User: What chemical problem does this site on the gammaproteobacterial suppressor of fused domain protein pose for a binder?

Advisor: It mixes oily and charged surfaces. A helical stretch sets leucine and alanine among aspartates, with aromatic and lysine side chains on a neighbouring strand and loops. A binder has to cover the nonpolar parts without stranding charges away from water.

User: The target sequence is: MKEAATRYLEHLDKIFKVEPSYFKHSKEEEFPPFHSFTYKDIPEKGMVIGFTSGVSFVDQPGGENIRPELMICVDTEDDLWVLALADIGYQHRGEFSFKAGDTINFNAQISEESEMTSFFVWHQNLISEDHEVVCLPDWHIRLLQLFPIHDDERLLIHEHGPEWLFEFVDDPCDVRRDSVAHKFTT

The starting design, a 70-residue minibinder, is: MRKVTIEVEMSDEEYEKYKAAIRWVPFLYEFYLTRKDIDEKEVTLRFKSVEEFEEFRKELIKAIKEELKQ

The predicted pose of the binder on its target:
């Protein structure tokens, strides 16, 4: 477990070449541990990237050998988005296996600058695909990205399938953007 | 794991409006207590009204943002 967390962080270090801010969310004696990593001003100044470390450390409900860790990228300096990522991962690890196409009704305001209260789980779009899987001795980690969305967008993903969202959204990292759901009214 | 419990009386309509905050605030408070190295295993946060709960939530978020600036 300690070796897995170290190898995962080393993998991210090779990609970003800087050290993240590192937060422990699990208690000292809790096993397996749960942390989040925050990279500031990446990919650009004023942006934040977050990762979970611990979702993959528990057995998945279906016994899957490829296990998720969650990531987020937002065009804001507000670290509360990474705390929301951590909450989602920590509360639900082992209850279900996160998959591309899932939606999450977080249903709470995360940041005063945004009305978004939901997330869409999809294929990561930030790093090279050859870095998206971390190979460990006993399992593999696949990175999945959470995209902040408005709740009316979450409902439309269920109605129309996952790919329509990205047809209408110019910047999926923009947490201040208006909902695109209104483009179908009238 | 630390246990944080919220106790506040509200109407059904108020509950629907605030139920997500009721879930989110314990996570934020656990984060805050861990960050401040406060070793309380069980905490019950009791509020006389929804307004008192909402004031606490806003102050908690402000305090967390101060910690994250460090």
């Amino acid at each position: 477990m300690k070796e897995a967390a170290t190898r995962y962080l080393e993998h991210l270090d090779k990609i970003f070449k800087v050290e993240p801010s590192y937060f422990k969310h699990s208690k000292e004696e809790e096993f397996p541990p749960f942390h989040s990593f925050t990279y500031k001003d990446i990919p650009e100044k004023g942006m934040v990237i977050g990762f979970t470390s611990g979702v993959s450390f528990v057995d998945q409900p279906g016994g899957e050998n490829i296990r998720p860790e969650l990531m987020i990228c937002v065009d804001t300096e507000d670290d509360l988005w990474v705390l929301a990522l951590a909450d989602i991962g920590y509360q639900h690890r082992g209850e279900f296996s996160f998959k591309a196409g899932d939606t999450i009704n977080f249903n709470a305001q995360i940041s005063e600058e945004s009305e978004m209260t939901s997330f869409f789980v999809w294929h990561q779009n930030l790093i090279s695909e050859d870095h998206e899987v971390v190979c460990l001795p006993d399992w593999h980690i696949r990175l999945l990205q959470l995209f902040p969305i408005h709740d009316d967008e979450r409902l439309l993903i269920h109605e129309h399938g996952p790919e329509w969202l990205f047809e209408f959204v110019d910047d999926p990292c923009d947490v201040r953007r208006d909902s695109v759901a209104h483009k179908f009214t009238t | 794991m630390r246990k944080v419990t919220i106790e506040v009386e509200m109407s059904d309509e108020e509950y629907e409006k605030y139920k997500a905050a009721i879930r989110w605030v314990p996570f934020l408070y656990e984060f805050y207590l861990t960050r401040k190295d406060i070793d309380e295993k069980e905490v019950t946060l009791r509020f006389k009204s929804v307004e008192e709960f909402e004031e606490f939530r806003k102050e908690l978020i402000k305090a967390i943002k101060e910690e994250l600036k460090q």

How are mutations to the binder judged?

Advisor: Each design is compared with the running best, initially the starting sequence. All structures and binding outcomes here are computed, not measured.

User: Take M1L with F31L. Binder loop residue M1 touches target K27 and makes a backbone hydrogen bond to it; F31, in helix 1, rests against target F23, H25 and L83. Which binds more tightly, this design or the running best?

Advisor: The running best, by prediction. The variant has no reliable bound arrangement. Losing the aromatic ring may matter, but the two mutations cannot be separated here.

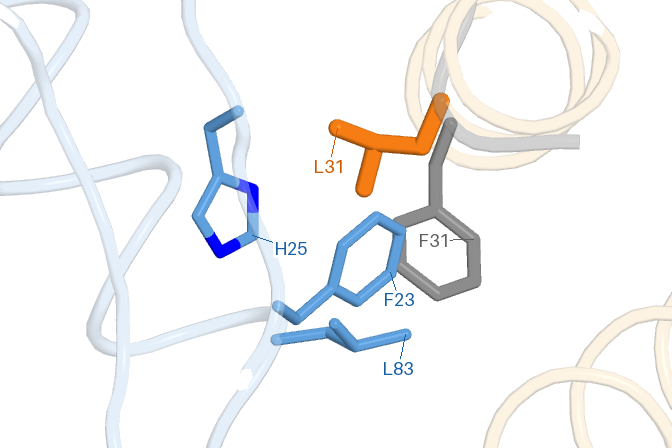
F31L near target F23, H25 and L83, with the old side chain gray, the new one orange and target residues blue. The close-ups each come from a single predicted structure, whose polar contacts are dashed; the text follows the consensus of the predictions, so the two can differ.

User: Does F31W with R35S strengthen binding? Both sit in helix 1 and currently contact target F23.

Advisor: No, predicted binding gets weaker, and the placement is uncertain. Tryptophan might crowd the space phenylalanine occupies, though shortening binder R35 could also contribute.

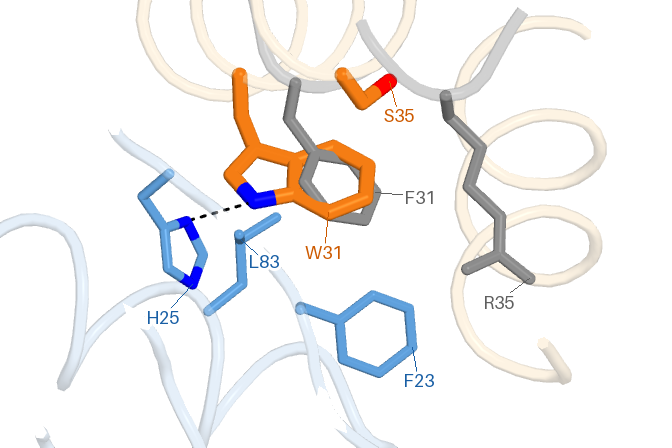
F31W and R35S with target F23, H25 and L83.

User: Binder W24, in helix 1, lies against target L83, A84, D87 and F106. Is binding stronger or weaker with W24F?

Advisor: Weaker, in the model, with no dependable pose. The smaller ring probably cannot span the target helix and the F106 loop as tryptophan does.

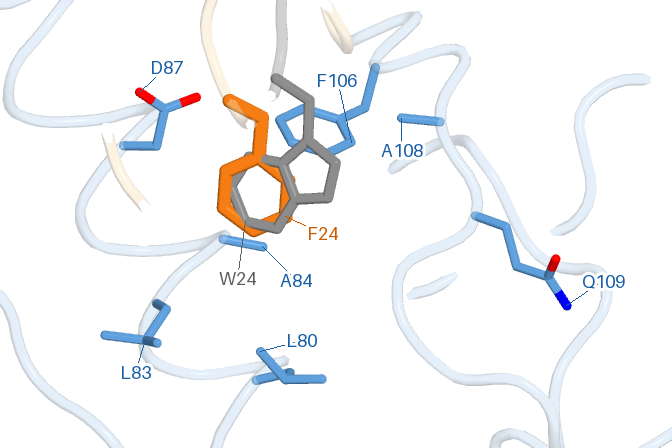
W24F amid target L83, A84, D87 and F106.

User: Binder T34, in helix 1, only grazes target K24. Does T34I favour binding or disfavour it?

Advisor: The prediction strongly favours it, so T34I joins the running best. Isoleucine settles against target K24 and H25, although binder R35 loses its packing on target F23. A longer, nonpolar side chain probably covers the lysine's hydrocarbon stem and the histidine ring better.

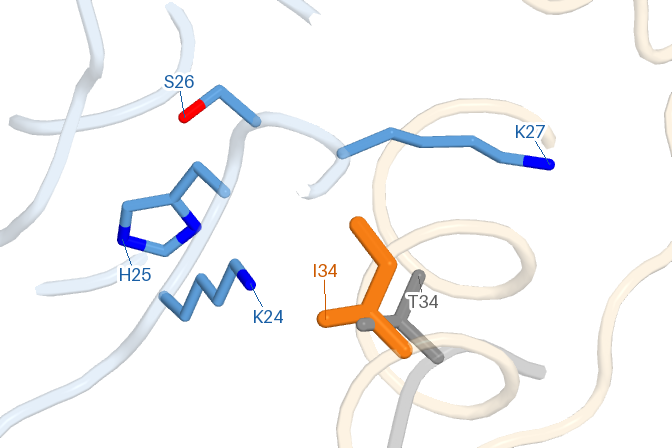
T34I beside target K24, H25, S26 and K27.

User: How does I34V affect the bound state, given that contact with target K24 and H25?

Advisor: The modelled complex is greatly destabilised. Valine just brushes target K24, and binder F27 and L28 lose contact with target Y90 and L83, respectively. Valine is about threonine's size, which suggests that nonpolar character needs enough reach to help.

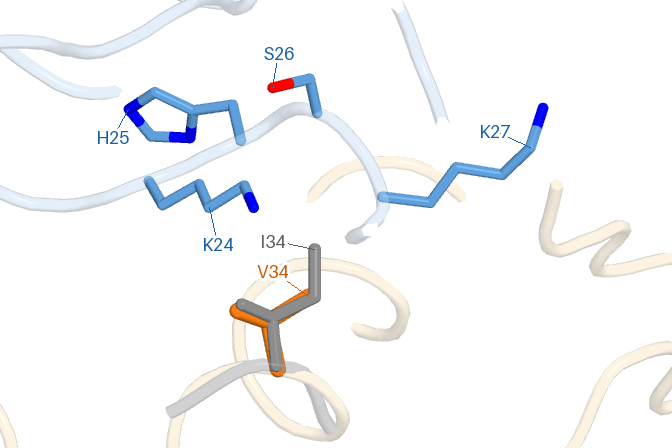
I34V beside target K24 and H25.

User: Consider R2P with R35E. Binder loop residue R2 leans on target K27, while R35 skims target Y22 and F23. Which binds more tightly, this design or the running best?

Advisor: The running best, by a wide predicted margin. Proline still contacts target K27, and glutamate meets target F23 and hydrogen-bonds to the K24 backbone. However, binder R23 loses its salt bridge to target D87, and binder A20 and F27 lose some packing. Those losses may outweigh the gains; neither mutation is isolated.

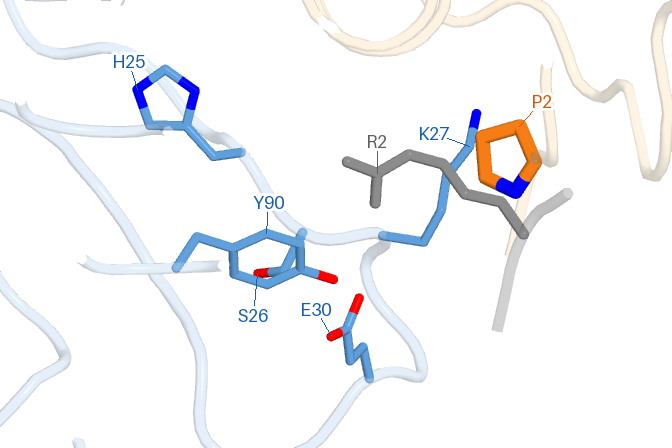
R2P near target S26, K27 and E30.

User: Does R2F with R23Y strengthen binding? R2 contacts target K27; R23, in helix 1, pairs with target D87 and both touches F106 and hydrogen-bonds to its backbone.

Advisor: No, computed binding weakens. Phenylalanine keeps the target K27 contact, but tyrosine finds no lasting partner. Losing arginine's interactions is a plausible cause, though the mutations come together.

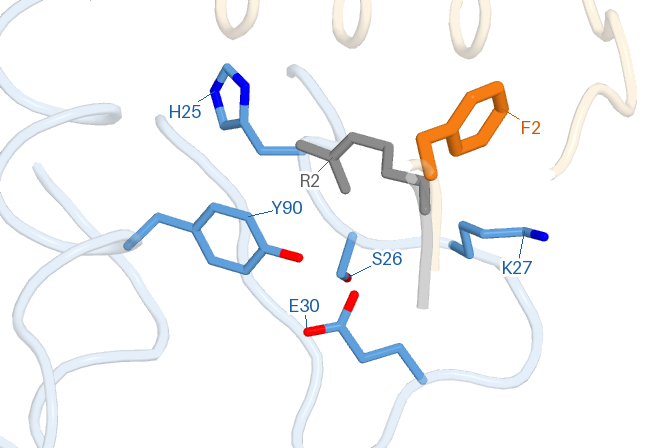
R2F near target S26, K27 and E30.

User: Binder A20, in helix 1, sits against target N107 and A108, near where R23 meets target D87 and F106. Is A20K with R23K stronger or weaker?

Advisor: Much weaker, according to the prediction. Binder K20 keeps alanine's contacts and adds a hydrogen bond to target T117, but binder K23 hardly reaches target N107. Binder F27 and L28 also lose packing. Keeping a positive charge does not seem to preserve arginine's geometry, though either lysine could be responsible.

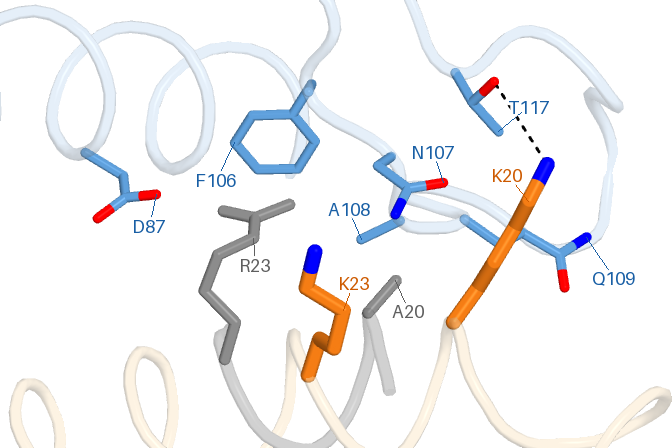
A20K and R23K with target D87, F106, N107 and T117.

User: Does F31L on its own favour binding or disfavour it? The ring still rests on target F23, H25 and L83.

Advisor: It is heavily disfavoured in the model, and no credible pose emerges. This isolates the mutation: leucine is hydrophobic too, but probably cannot replace a flat ring against two aromatic neighbours.

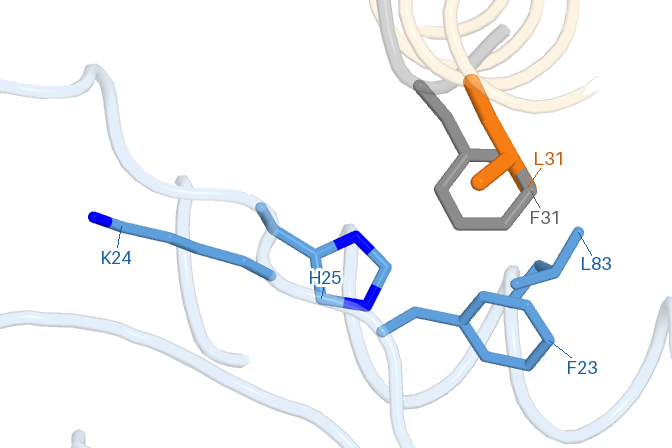
F31L with target F23, K24, H25 and L83.

User: How do F27R and K41V affect the bound state? Binder F27, in helix 1, contacts target H25, L83, A86, D87 and Y90; loop residue K41 forms a salt bridge with target E29.

Advisor: They are predicted to destabilise it severely, leaving the docking unresolved. Arginine brings charge onto a largely nonpolar patch while valine removes an ion pair, and either could hurt.

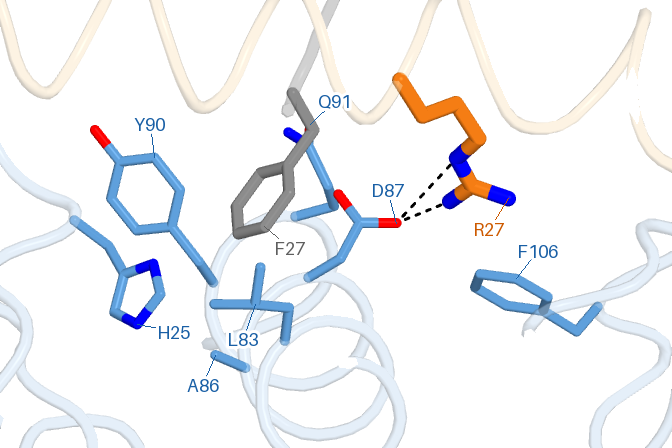
F27R facing target H25, L83, A86, D87 and Y90.

User: Take F31Y with I64L. F31 contacts target F23, H25 and L83, while I64, in helix 2, only brushes that leucine. Which binds more tightly, this design or the running best?

Advisor: The model prefers the running best by far and cannot place the variant reliably. Tyrosine's hydroxyl may be awkward to bury, but I64L could share the blame.

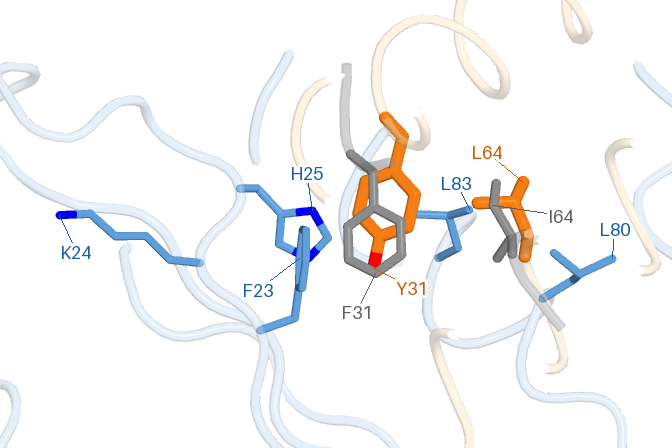
F31Y and I64L around target F23, H25, L80 and L83.

User: Does E40R with K65P strengthen binding? Binder loop residue E40 grazes target K27; K65, in helix 2, pairs with target D78 and lies against L80.

Advisor: No, predicted binding falls sharply. Arginine has no stable contact, and proline keeps target L80 but loses the salt bridge. Contacts also shift along binder helix 1. Proline lacks the backbone NH that helices use for hydrogen bonding, so distortion is plausible, though its effect is not isolated.

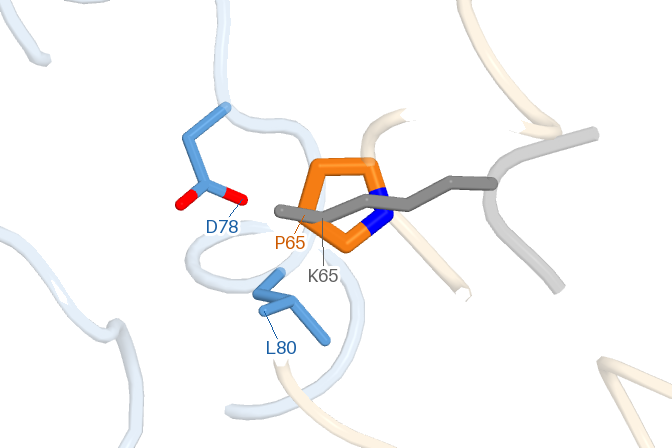
K65P beside target D78 and L80.

User: In helix 1, P26 has no steady partner on the target, and R35 skims target Y22 and F23. Is P26A with R35Q stronger or weaker?

Advisor: Much stronger, as modelled, and both are carried forward. Glutamine hydrogen-bonds to the target K24 backbone, while alanine still makes no regular contact. Binder I34 gains target S26 and binder L68 gains target L83, although several contacts fade, including binder R23's hydrogen bond. Removing proline may steady the helix, but neither mutation can take sole credit.

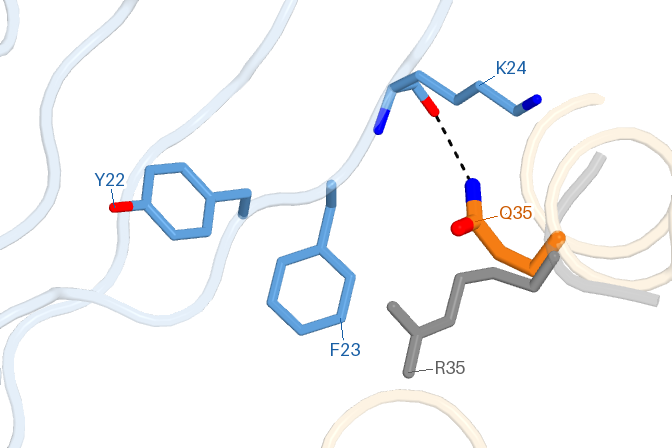
R35Q beside target Y22, F23 and K24.

User: Does R23Q with Q35K favour binding or disfavour it? Binder R23 now lacks a persistent contact, and Q35 bonds to the target K24 backbone.

Advisor: Neither, it seems: predicted binding is about equal, and the running best stays. Neither new side chain holds a contact, but binder W24, F27 and I61 gain packing. That may compensate, and it suggests the glutamine's hydrogen bond is dispensable.

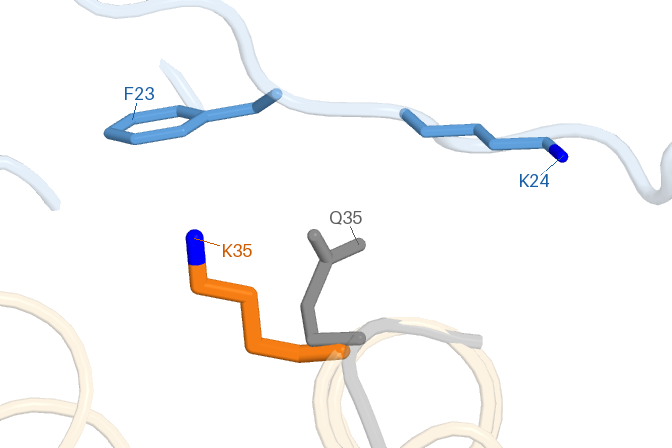
Q35K beside target F23 and K24.

User: How do R2I and A20G affect the bound state? Binder R2 currently has no regular partner, and A20 touches target N107.

Advisor: The computed complex is stabilised, and both enter the running best. Isoleucine rests on target K27, while glycine lightly touches target F106, N107 and A108. Binder R23 regains its packing and backbone hydrogen bond with target F106, and binder D37 pairs with target K24. Removing a positive charge near lysine may help, as may the room glycine leaves.

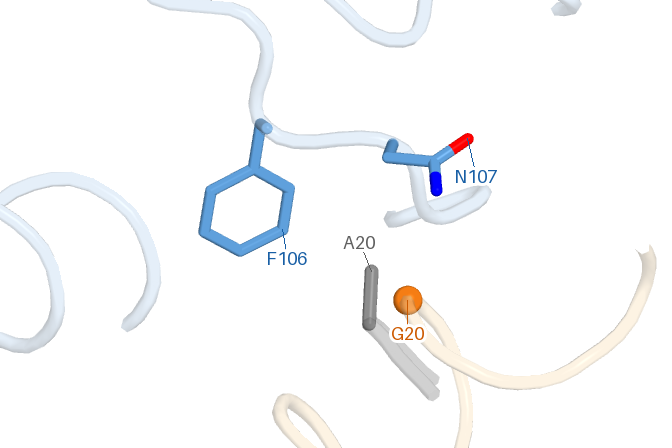
A20G near target F106 and N107.

User: Consider W24R with I34Y. W24 spans target L83, A84, D87, F106 and A108; I34 covers target K24, H25 and S26. Which binds more tightly, this design or the running best?

Advisor: The running best is predicted to bind far more tightly. Arginine retains only target F106 and A108, tyrosine only target K24, and binder M1 and I2 lose contacts. Both new side chains appear to fit less well, so the cost cannot be assigned to one.

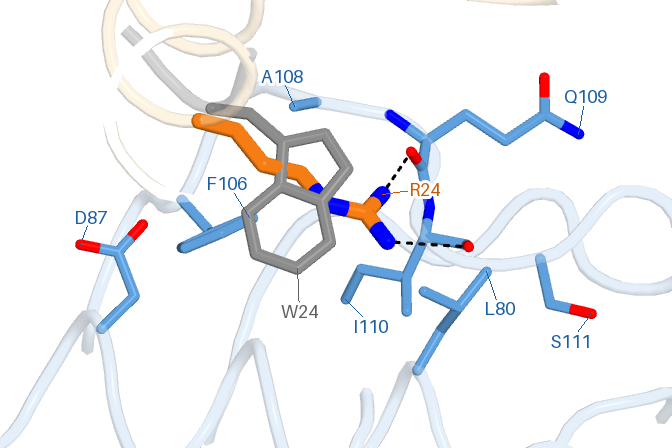
W24R near target D87, F106 and A108.

User: Does I34F with E67D strengthen binding? I34 covers target K24, H25 and S26, while E67, in helix 2, just reaches target F23.

Advisor: No, modelled binding gets weaker. Phenylalanine keeps those contacts and adds target K27, while aspartate has no stable partner. Binder I2 and E40 lose target K27, and binder D37 loses its salt bridge. The ring may displace these neighbours, although E67D could contribute.

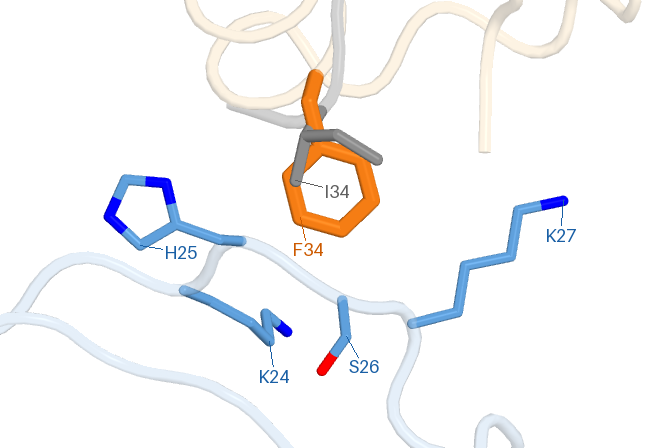
I34F beside target K24, H25, S26 and K27.

User: Which design comes out best overall?

Advisor: The one carrying R2I, A20G, P26A, T34I and R35Q. It has a confidently modelled interface and is predicted to bind far better than the start.

Its sequence is: MIKVTIEVEMSDEEYEKYKGAIRWVAFLYEFYLIQKDIDEKEVTLRFKSVEEFEEFRKELIKAIKEELKQ

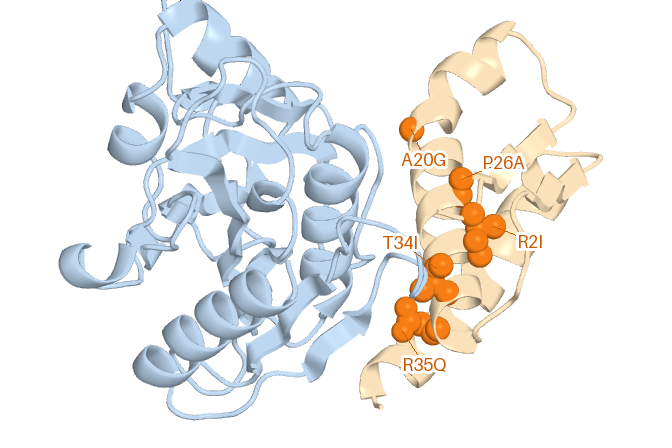
The final complex, with the target pale blue, the binder pale orange and side chains that differ from the start as orange spheres.

User: So what does this target want from a binder?

Advisor: The predictions favour an aromatic face on helix 1, with binder W24, F27 and F31 surrounding target L83 and extending to target F106 and F23. At binder position 34 they favour isoleucine, long enough to cover target K24 and H25 without apparently crowding its neighbours. Binder I2 and L68 add nonpolar contact with target K27 and F23, respectively.

Around that core, the favoured design pairs binder R23, D37 and K65 with target D87, K24 and D78, respectively, though positions 23 and 35 show some tolerance. Binder G20, A26 and Q35 are supported only as parts of paired mutations.

The predictions argue most directly against shrinking binder W24, F31 or I34. With less certainty, they also disfavour arginine in the aromatic face, larger rings at binder position 31, aromatics at 34 and proline at 65.